Side-chain requirements at the interface between a minibinder and an HPr domain

The target, a bacterial HPr domain-containing protein, has the sequence: MIEKTFTIKNRLGLHARPAALFVQTSVRHNCKIQVSKVQSGEEIVVNGKSVMGIMMLAAACGEQVKVVLEGADEAAAMKGFEALFQRNFDEE

The starting design, a helical minibinder of 94 residues, has the sequence: NVSDKENKKNLKEFYKKQEEYADIAYLLDEAKYDFRKYGGSKEKAKKYLAKAEKAHKKLVKAFNKLNESDRKFLKKRVVDYEKRILKAIKEDVN

Modelled complex:
């Protein structure tokens, strides 16, 4: 099990298209993927393979998300998310 | 007062409206991405923006029928956040 926290840098955050790109990365891998928004107070944990789940985070620009991966391909999945967040979901 | 049974029915309707909104929101985000990145049609983005605003109003109407607990949980996630997103996109396409 590995985890990493990412900062959202695209202006519109994890809205519909970025959420779909996140899930496209997720479904290439067999590992369990859980995502939450780093915040004080109440926390929800969503399925990283669900577009509706990712959108429910309402993760805005400047906020952080924690990605938790568990499975045989967890290391490869993390590299995929690192690349996706580094290129900012191809958005400004 | 809304009964537990009535609220479960209203919550099911809310999630149905959320799913309908999310489908339109995806098309809107794709249209905005296309015109901003590849010179795609601004008119396509304006068309989907109008549809998304209409769908969001229907989502808010369904939200208003929920009990206080569900409204508090869902307001930030699907009402306030999406309202800010639609406003930002409107500024971009106008």
């Amino acid at each position: 099990m590995i985890e990493k926290t990412f900062t959202i840098k695209n202006r519109l955050g994890l809205h519909a298209r970025p959420a779909a790109l996140f899930v496209q990365t997720s479904v290439r891998h067999n590992c369990k993927i859980q995502v939450s928004k780093v915040q004080s107070g109440e926390e929800i944990v969503v399925n990283g393979k669900s577009v509706m789940g990712i959108m429910m985070l309402a993760a805005a620009c400047g906020e952080q998300v924690k990605v938790v991966l568990e499975g045989a391909d967890e290391a490869a999945a993390m590299k995929g998310f690192e690349a996706l967040f580094q290129r900012n979901f191809d958005e400004e | 007062n809304v009964s537990d049974k009535e609220n479960k029915k209203n919550l099911k309707e809310f999630y149905k409206k959320q799913e309908e909104y999310a489908d339109i929101a995806y098309l809107l985000d794709e249209a905005k991405y296309d015109f901003r990145k590849y010179g795609g049609s601004k008119e396509k983005a304006k068309k989907y923006l109008a549809k998304a605003e209409k769908a969001h109003k229907k989502l808010v109407k369904a939200f208003n029928k929920l009990n206080e607990s569900d409204r508090k949980f869902l307001k930030k996630r699907v009402v306030d956040y999406e309202k800010r997103i639609l406003k930002a996109i409107k500024e971009d396409v106008n």

The site combines a methionine-rich helix of the target (M52, M55 and M56), a second helical patch (A16, R17 and A20) and the surrounding loops, which include R11, L12, H15, I44 and the acidic end of the chain, D90 to E92. Binder helix 1 spans both helical patches, helix 3 lies against target I44 and M56, and helix 4 covers the loops around target L12 and A58. Nothing here rests on measurement: every structure and every effect is a prediction. Each candidate is compared with the parent, the best design up to that point.

The first candidate carries Q18F, which greatly strengthens the predicted interaction with the target. On helix 1, the glutamine rests against target M52 alone, whereas the phenylalanine reaches M52, M55 and M56, and binder F73 also gains contact with M56. Flexible, nonpolar methionines mould well around aromatic rings, which probably accounts for the gain. This candidate becomes the parent.

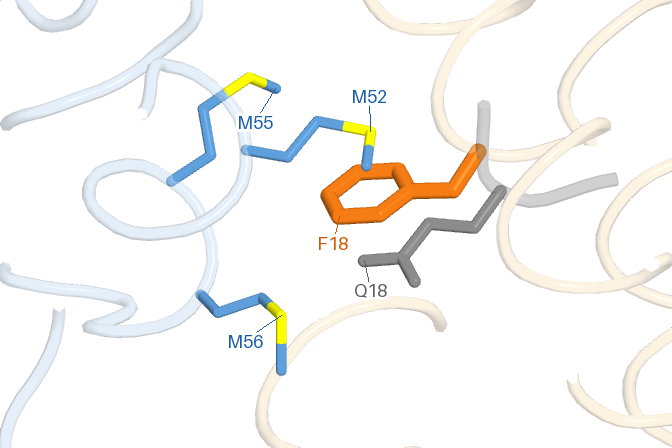
Q18F beside target M52, M55 and M56, with the old side chain in gray, the new one in orange and target residues in blue. Only one of the repeated predictions is pictured each time, with dashes for its possible hydrogen bonds; only those that persist from model to model count as bonds in the text.

When Y81F and I85H are modelled together on helix 4, the complex is severely destabilized. In the parent, Y81 hydrogen-bonds to the backbone of target L12 and A59, and I85 lies against target L12 and H15. The candidate cannot be placed reliably on the target, so its contacts offer no explanation, and neither mutation can be blamed alone. The parent is retained.

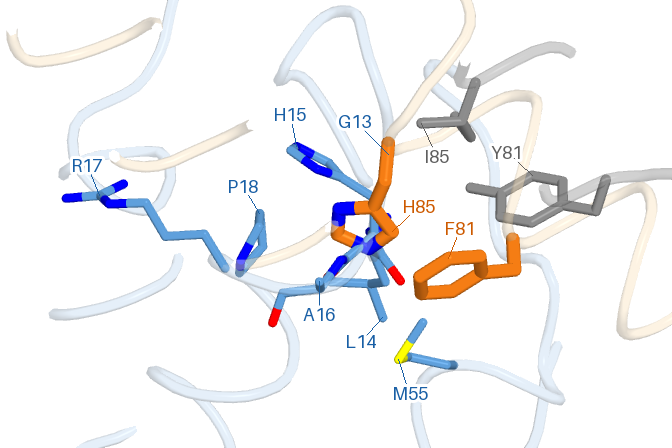
Y81F and I85H, laid onto the parent's pose, near target G13 to P18 and M55.

With F73R in helix 3, the binder is expected to bind far more loosely, and the mutation is dropped. The phenylalanine sits against target I44 and M56, while the arginine finds no lasting partner. Bringing a charge to this nonpolar patch may be costly in itself, beyond any loss of packing.

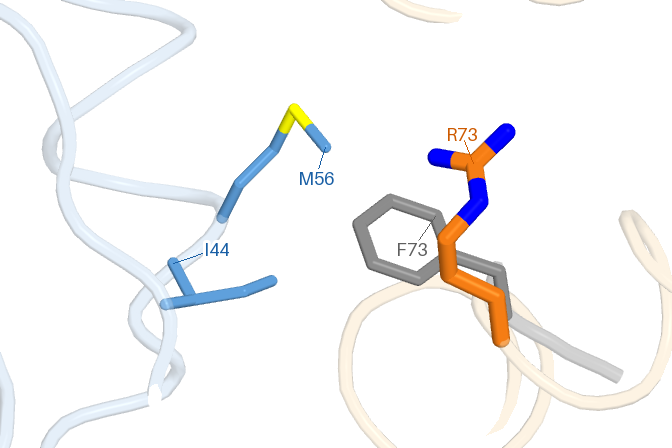
F73R with target I44 and M56.

The main point about Y81W is that it leaves the predicted interaction essentially unchanged. Tryptophan gives up the tyrosine's hydrogen bonds to the target backbone but extends its packing from A58 to A59 and A60. Either the broader contact compensates, or those bonds contribute little. The parent stays as it is.

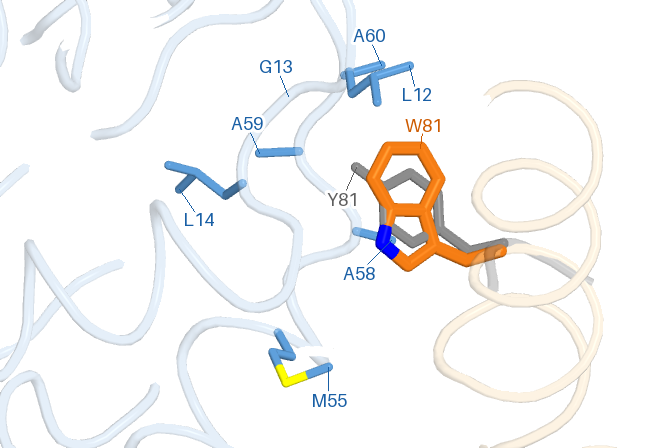
Y81W among target L12 to L14, M55 and A58 to A60.

Modelling K32H together with Y81F stabilizes the complex. On helix 1, K32 holds a positive charge close to target R11, whereas the largely neutral histidine only grazes R11 and L12. F81 lies across target A58, A59 and A60 without the tyrosine's hydrogen bonds. Elsewhere, binder Y33 gains contact with target E91, although binder R36 now approaches the like charge of R11. Reduced repulsion at position 32 and a better-seated ring are both plausible causes, and both mutations pass into the new parent.

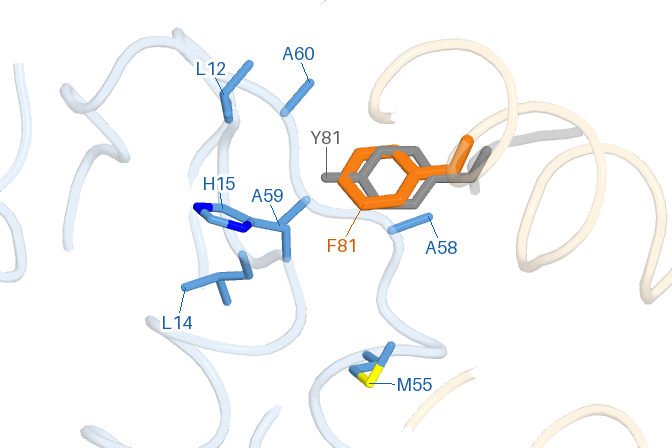
Y81F with target L12, L14, H15, M55 and A58 to A60.

Once R36K and R77D are introduced, the binder is predicted to bind more loosely. The lysine preserves both the salt bridge to target E92 and the proximity to R11. The contacts change more in the loop after helix 3, where R77 hydrogen-bonds to the backbone of target E42 and leans on I44, while D77 pairs with target K37 instead. This exchange may be a poor one, even with a new hydrogen bond from binder E82 to target H15. Neither mutation is kept.

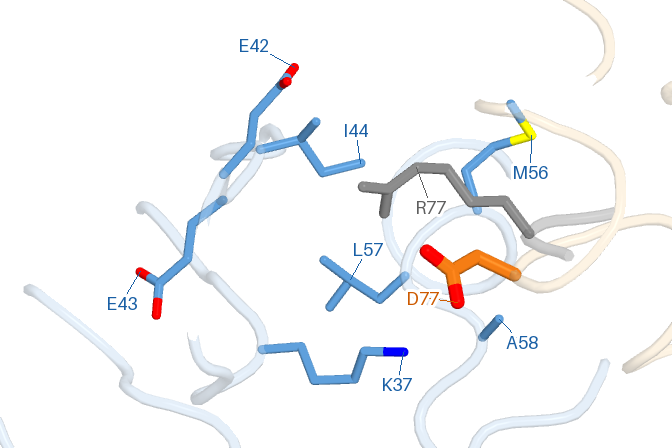
R77D with target K37, E42 to I44 and M56 to A58.

I89V, on helix 4, has little effect on the computed interaction. Valine is one carbon smaller and only brushes target L12, against which the isoleucine packs, while binder E30 gains contact with target R17. The position appears to tolerate a small loss of bulk, but the parent keeps I89.

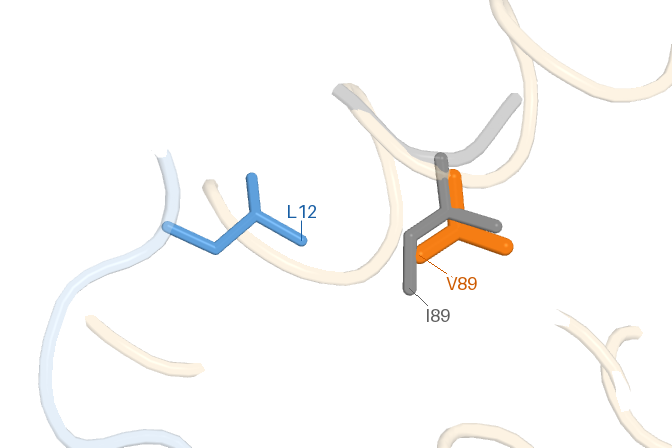
I89V beside target L12.

When E19W and I85W are modelled, the complex is strongly destabilized, and the pair is set aside. W19 touches target M52 as the glutamate does, and W85 retains the contacts with target L12 and H15 while adding a hydrogen bond to H15. These contacts do not explain the loss, although two bulky rings may be hard to accommodate.

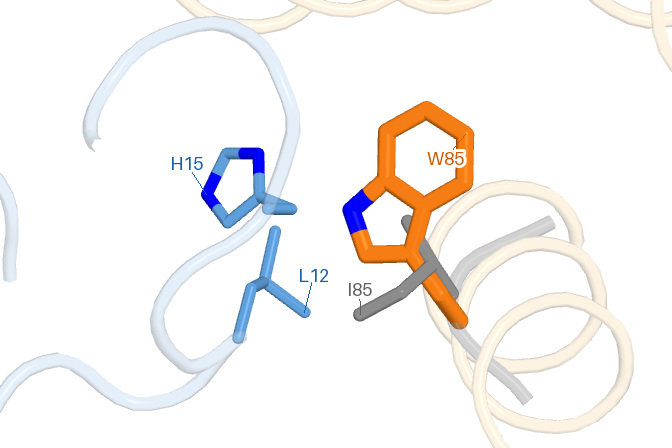
I85W with target L12 and H15.

With E19I alone, the binder is expected to hold the target less tightly. Both side chains reach from helix 1 to target M52, so the contacts again give no clear reason. A nonpolar neighbour evidently does not guarantee that a nonpolar replacement helps, and E19 is retained.

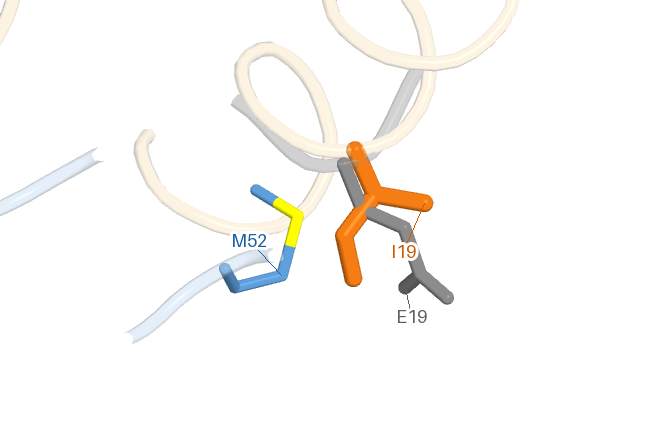
E19I beside target M52.

The combination of D29Y and I85M greatly weakens the predicted interaction and is not carried forward. On helix 1, D29 hydrogen-bonds to target H15 and to the backbone of A16 and R17, at the start of a helix, where exposed amide groups suit a small carboxylate. Tyrosine touches these residues and L12 but makes none of the bonds. M85 keeps target L12 but loses H15, and the salt bridge from binder E30 to target R17 disappears. The lost polar network is a likely cause, though it is not isolated.

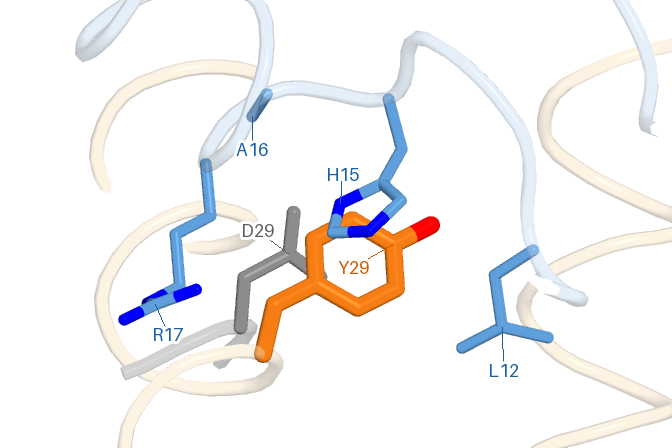
D29Y with target L12, H15, A16 and R17.

In the model of Y33P with R84Q, the complex is much less stable, so the parent stands. Y33 lies against target R17, D90 and E91, whereas proline makes no persistent contact, and Q84 on helix 4 gives up only a glancing approach to target L12 and A60. Binder E30 and R36 also lose their salt bridges, while binder H32 and E82 gain hydrogen bonds to target R11 and H15. Proline lacks a backbone amide hydrogen and may distort helix 1, which would explain why its neighbours are affected.

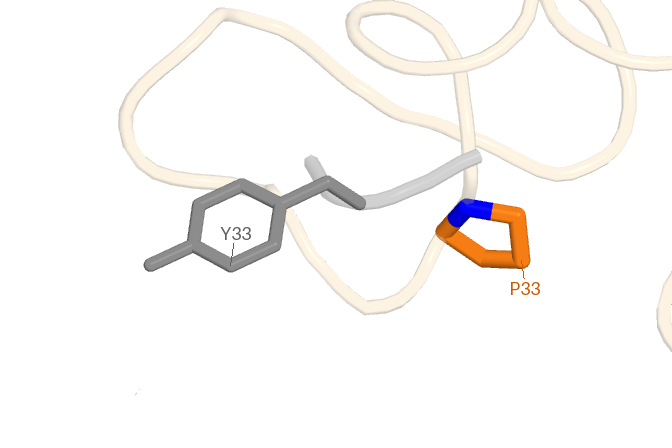
Y33P, with the parent binder laid onto the new pose and no target residue near enough to be drawn.

Once F18Y and E30R are made in helix 1, predicted binding is looser. Y18 meets the same target methionines as F18 but brings a hydroxyl among them, and R30 replaces the salt bridge to target R17 with a marginal contact between like charges. Either could be responsible, despite new hydrogen bonds from binder Y33 and K37 to the backbone of target D90. Both mutations are discarded.

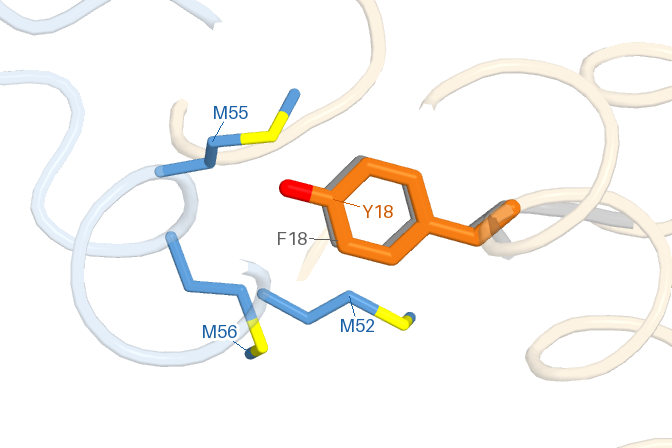
F18Y with target M52, M55 and M56.

Y33W paired with R77I weakens the computed interaction. The tryptophan contacts target E91 and E92, leaving the tyrosine's partners R17 and D90, and the isoleucine turns to target M56 in place of E42 and I44. Neither mutation is kept. Both replacements of R77 so far sacrifice its backbone hydrogen bond and rank lower, which suggests a useful role for it, although each comes with a second mutation.

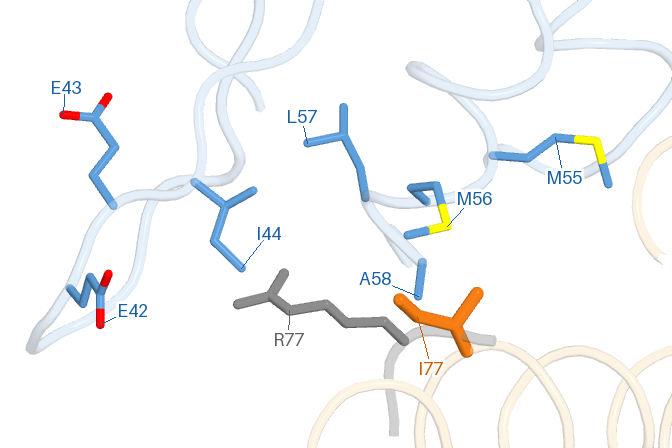
R77I with target E42 to I44 and M55 to A58.

When L74I and R84F are modelled, the complex is about as stable as before, and the parent is unchanged. On helix 3, I74 engages target M56 more fully than leucine does, while F84 has no regular partner. Binder F73 and R77 both leave target I44, and R77 moves to target A58, near the like charge of target K37. The gains and losses appear to cancel.

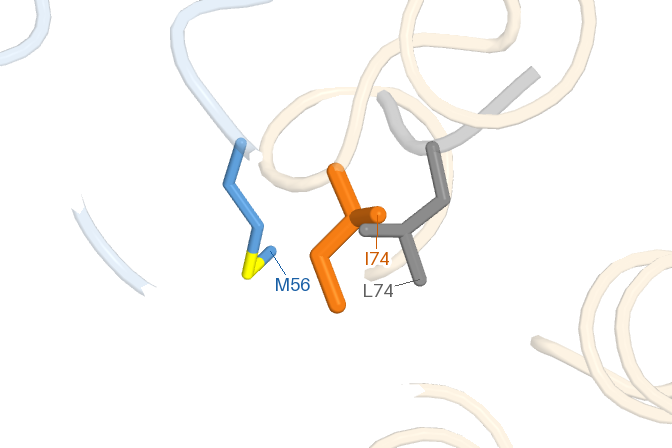
L74I beside target M56.

With K37N and F73V, the binder is predicted to bind much as the parent does, and neither is adopted. Position 37 loses only a faint contact with target D90, but valine gives up the ring's packing against target I44 and M56. That packing therefore seems dispensable here, and the earlier penalty for F73R more probably comes from introducing arginine than from removing phenylalanine.

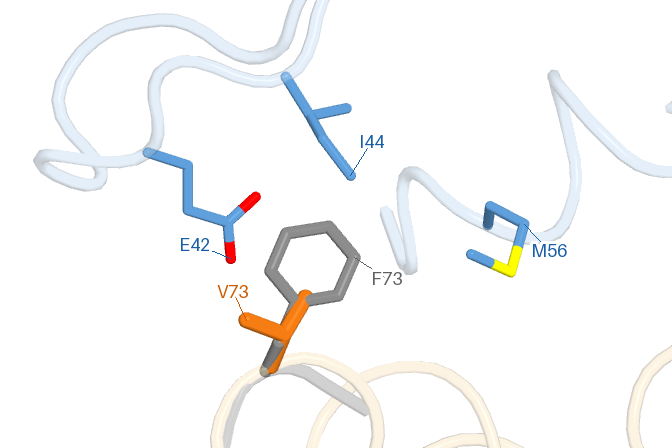
F73V with target E42, I44 and M56.

The effect of F18N with F81Y is a much weaker predicted interaction. Asparagine reaches only target M52, abandoning M55 and M56, while the restored tyrosine recovers its hydrogen bonds to the backbone of target L12 and A59. New contacts from binder K37 and V78, to target D90 and M56 respectively, do not make up the difference. Given the large effect of Q18F alone, the loss of that ring is probably the main cause. The parent is retained.

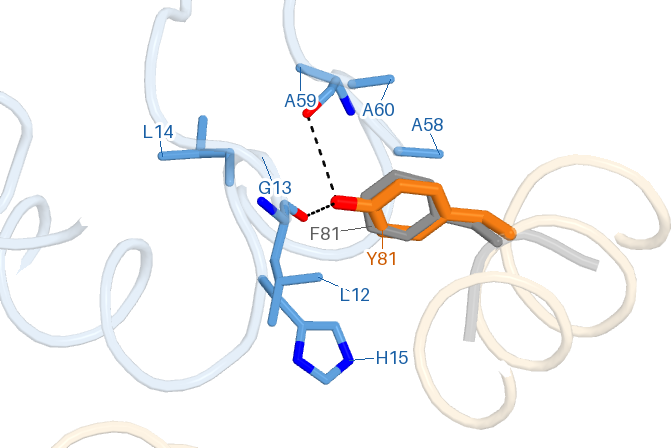
F81Y with target L12 to H15 and A58 to A60.

Modelling D29L with R84W destabilizes the complex severely, and both are rejected. No dependable pose emerges from which to read new contacts. Leucine resembles aspartate in shape but cannot reproduce its hydrogen bonds to target H15, A16 and R17. Since position 84 accepts phenylalanine in an earlier candidate, suspicion falls mainly on D29L.

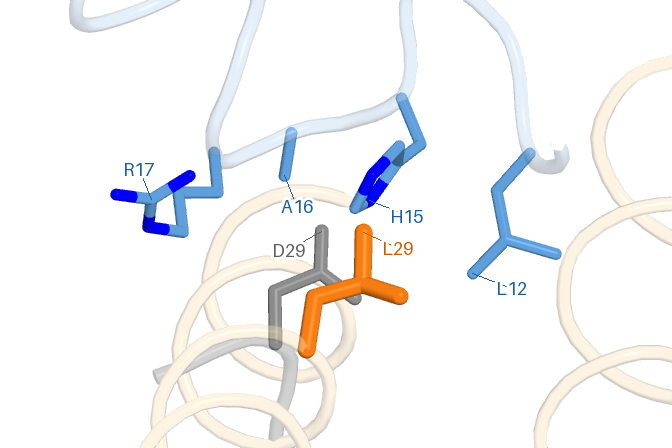
D29L, laid onto the parent's pose, with target L12, H15, A16 and R17.

Once Y26D and F81S are introduced, the binder is expected to bind more loosely. On helix 1, Y26 covers target A16, R17 and A20, of which aspartate keeps only R17, and serine scarcely reaches target A58 where F81 spans A58 to A60. Binder E30 and Y33 also lose their interactions with target R17, and binder I85 leaves target L12. Two small polar residues probably cannot cover the surface that the rings occupy, and the parent keeps both aromatics.

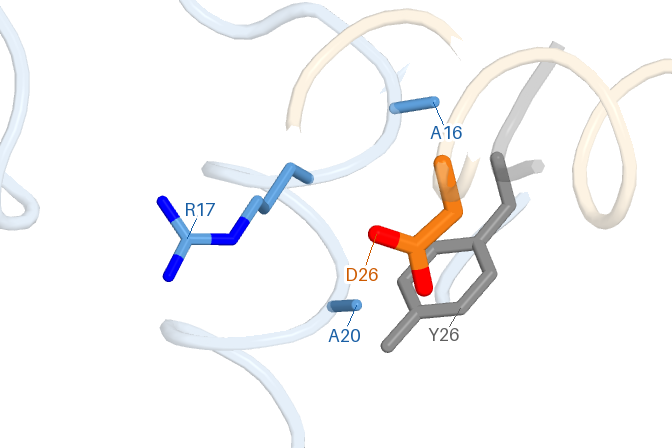
Y26D with target A16, R17 and A20.

A22I together with E82N strengthens the predicted interaction. On helix 1, alanine touches only target M55, whereas isoleucine bridges M52 and M55. Binder Y15 gains contact with M52 as F18 relinquishes M55. On helix 4, position 82 remains at the fringe of target M55 with either side chain. Fuller packing against the methionines is the likelier explanation, although the mutations are not tested separately, and both are carried forward.

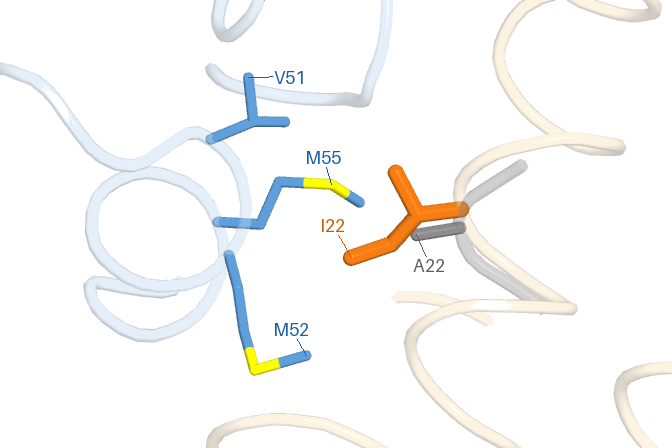
A22I with target V51, M52 and M55.

This candidate is the best of the series and ranks far above the starting design, from which it differs by Q18F, A22I, K32H, Y81F and E82N. Its sequence is: NVSDKENKKNLKEFYKKFEEYIDIAYLLDEAHYDFRKYGGSKEKAKKYLAKAEKAHKKLVKAFNKLNESDRKFLKKRVVDFNKRILKAIKEDVN

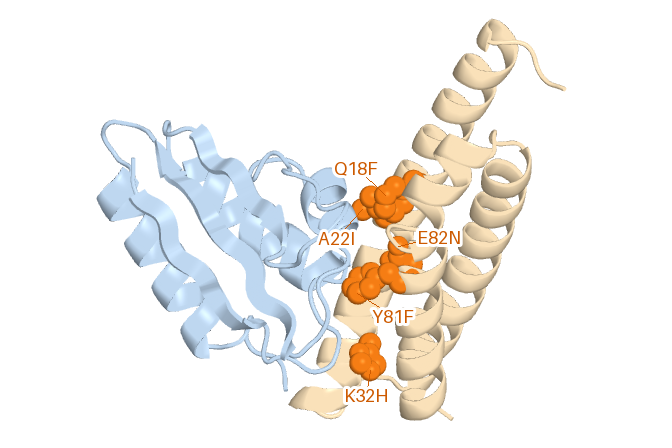
The whole final complex, with the target in pale blue, the binder in pale orange and the side chains that differ from the start as orange spheres.

Taken together, the predictions favour a binder that covers target M52, M55 and M56 with nonpolar side chains. Phenylalanine at binder position 18 has the clearest support, and isoleucine at 22 has support as part of a pair. They also favour a small hydrogen-bond acceptor, D29, against target H15 to R17, flanked by tyrosines at 26 and 33 and by E30 opposite target R17. Elsewhere on the binder, the preferred arrangement is an aromatic ring at 81, which need not carry a hydroxyl, isoleucine at 85, arginine at 77 and a largely neutral residue at 32 near target R11. Most of these preferences are inferred from paired mutations and are correspondingly tentative.

The predictions disfavour small polar residues in place of the interface rings, loss of the carboxylate at 29, proline within helix 1, isoleucine at 19 and arginine at 30 or 73. Modest nonpolar substitutions at binder positions 73, 74 and 89 appear to be tolerated, but bring no predicted gain.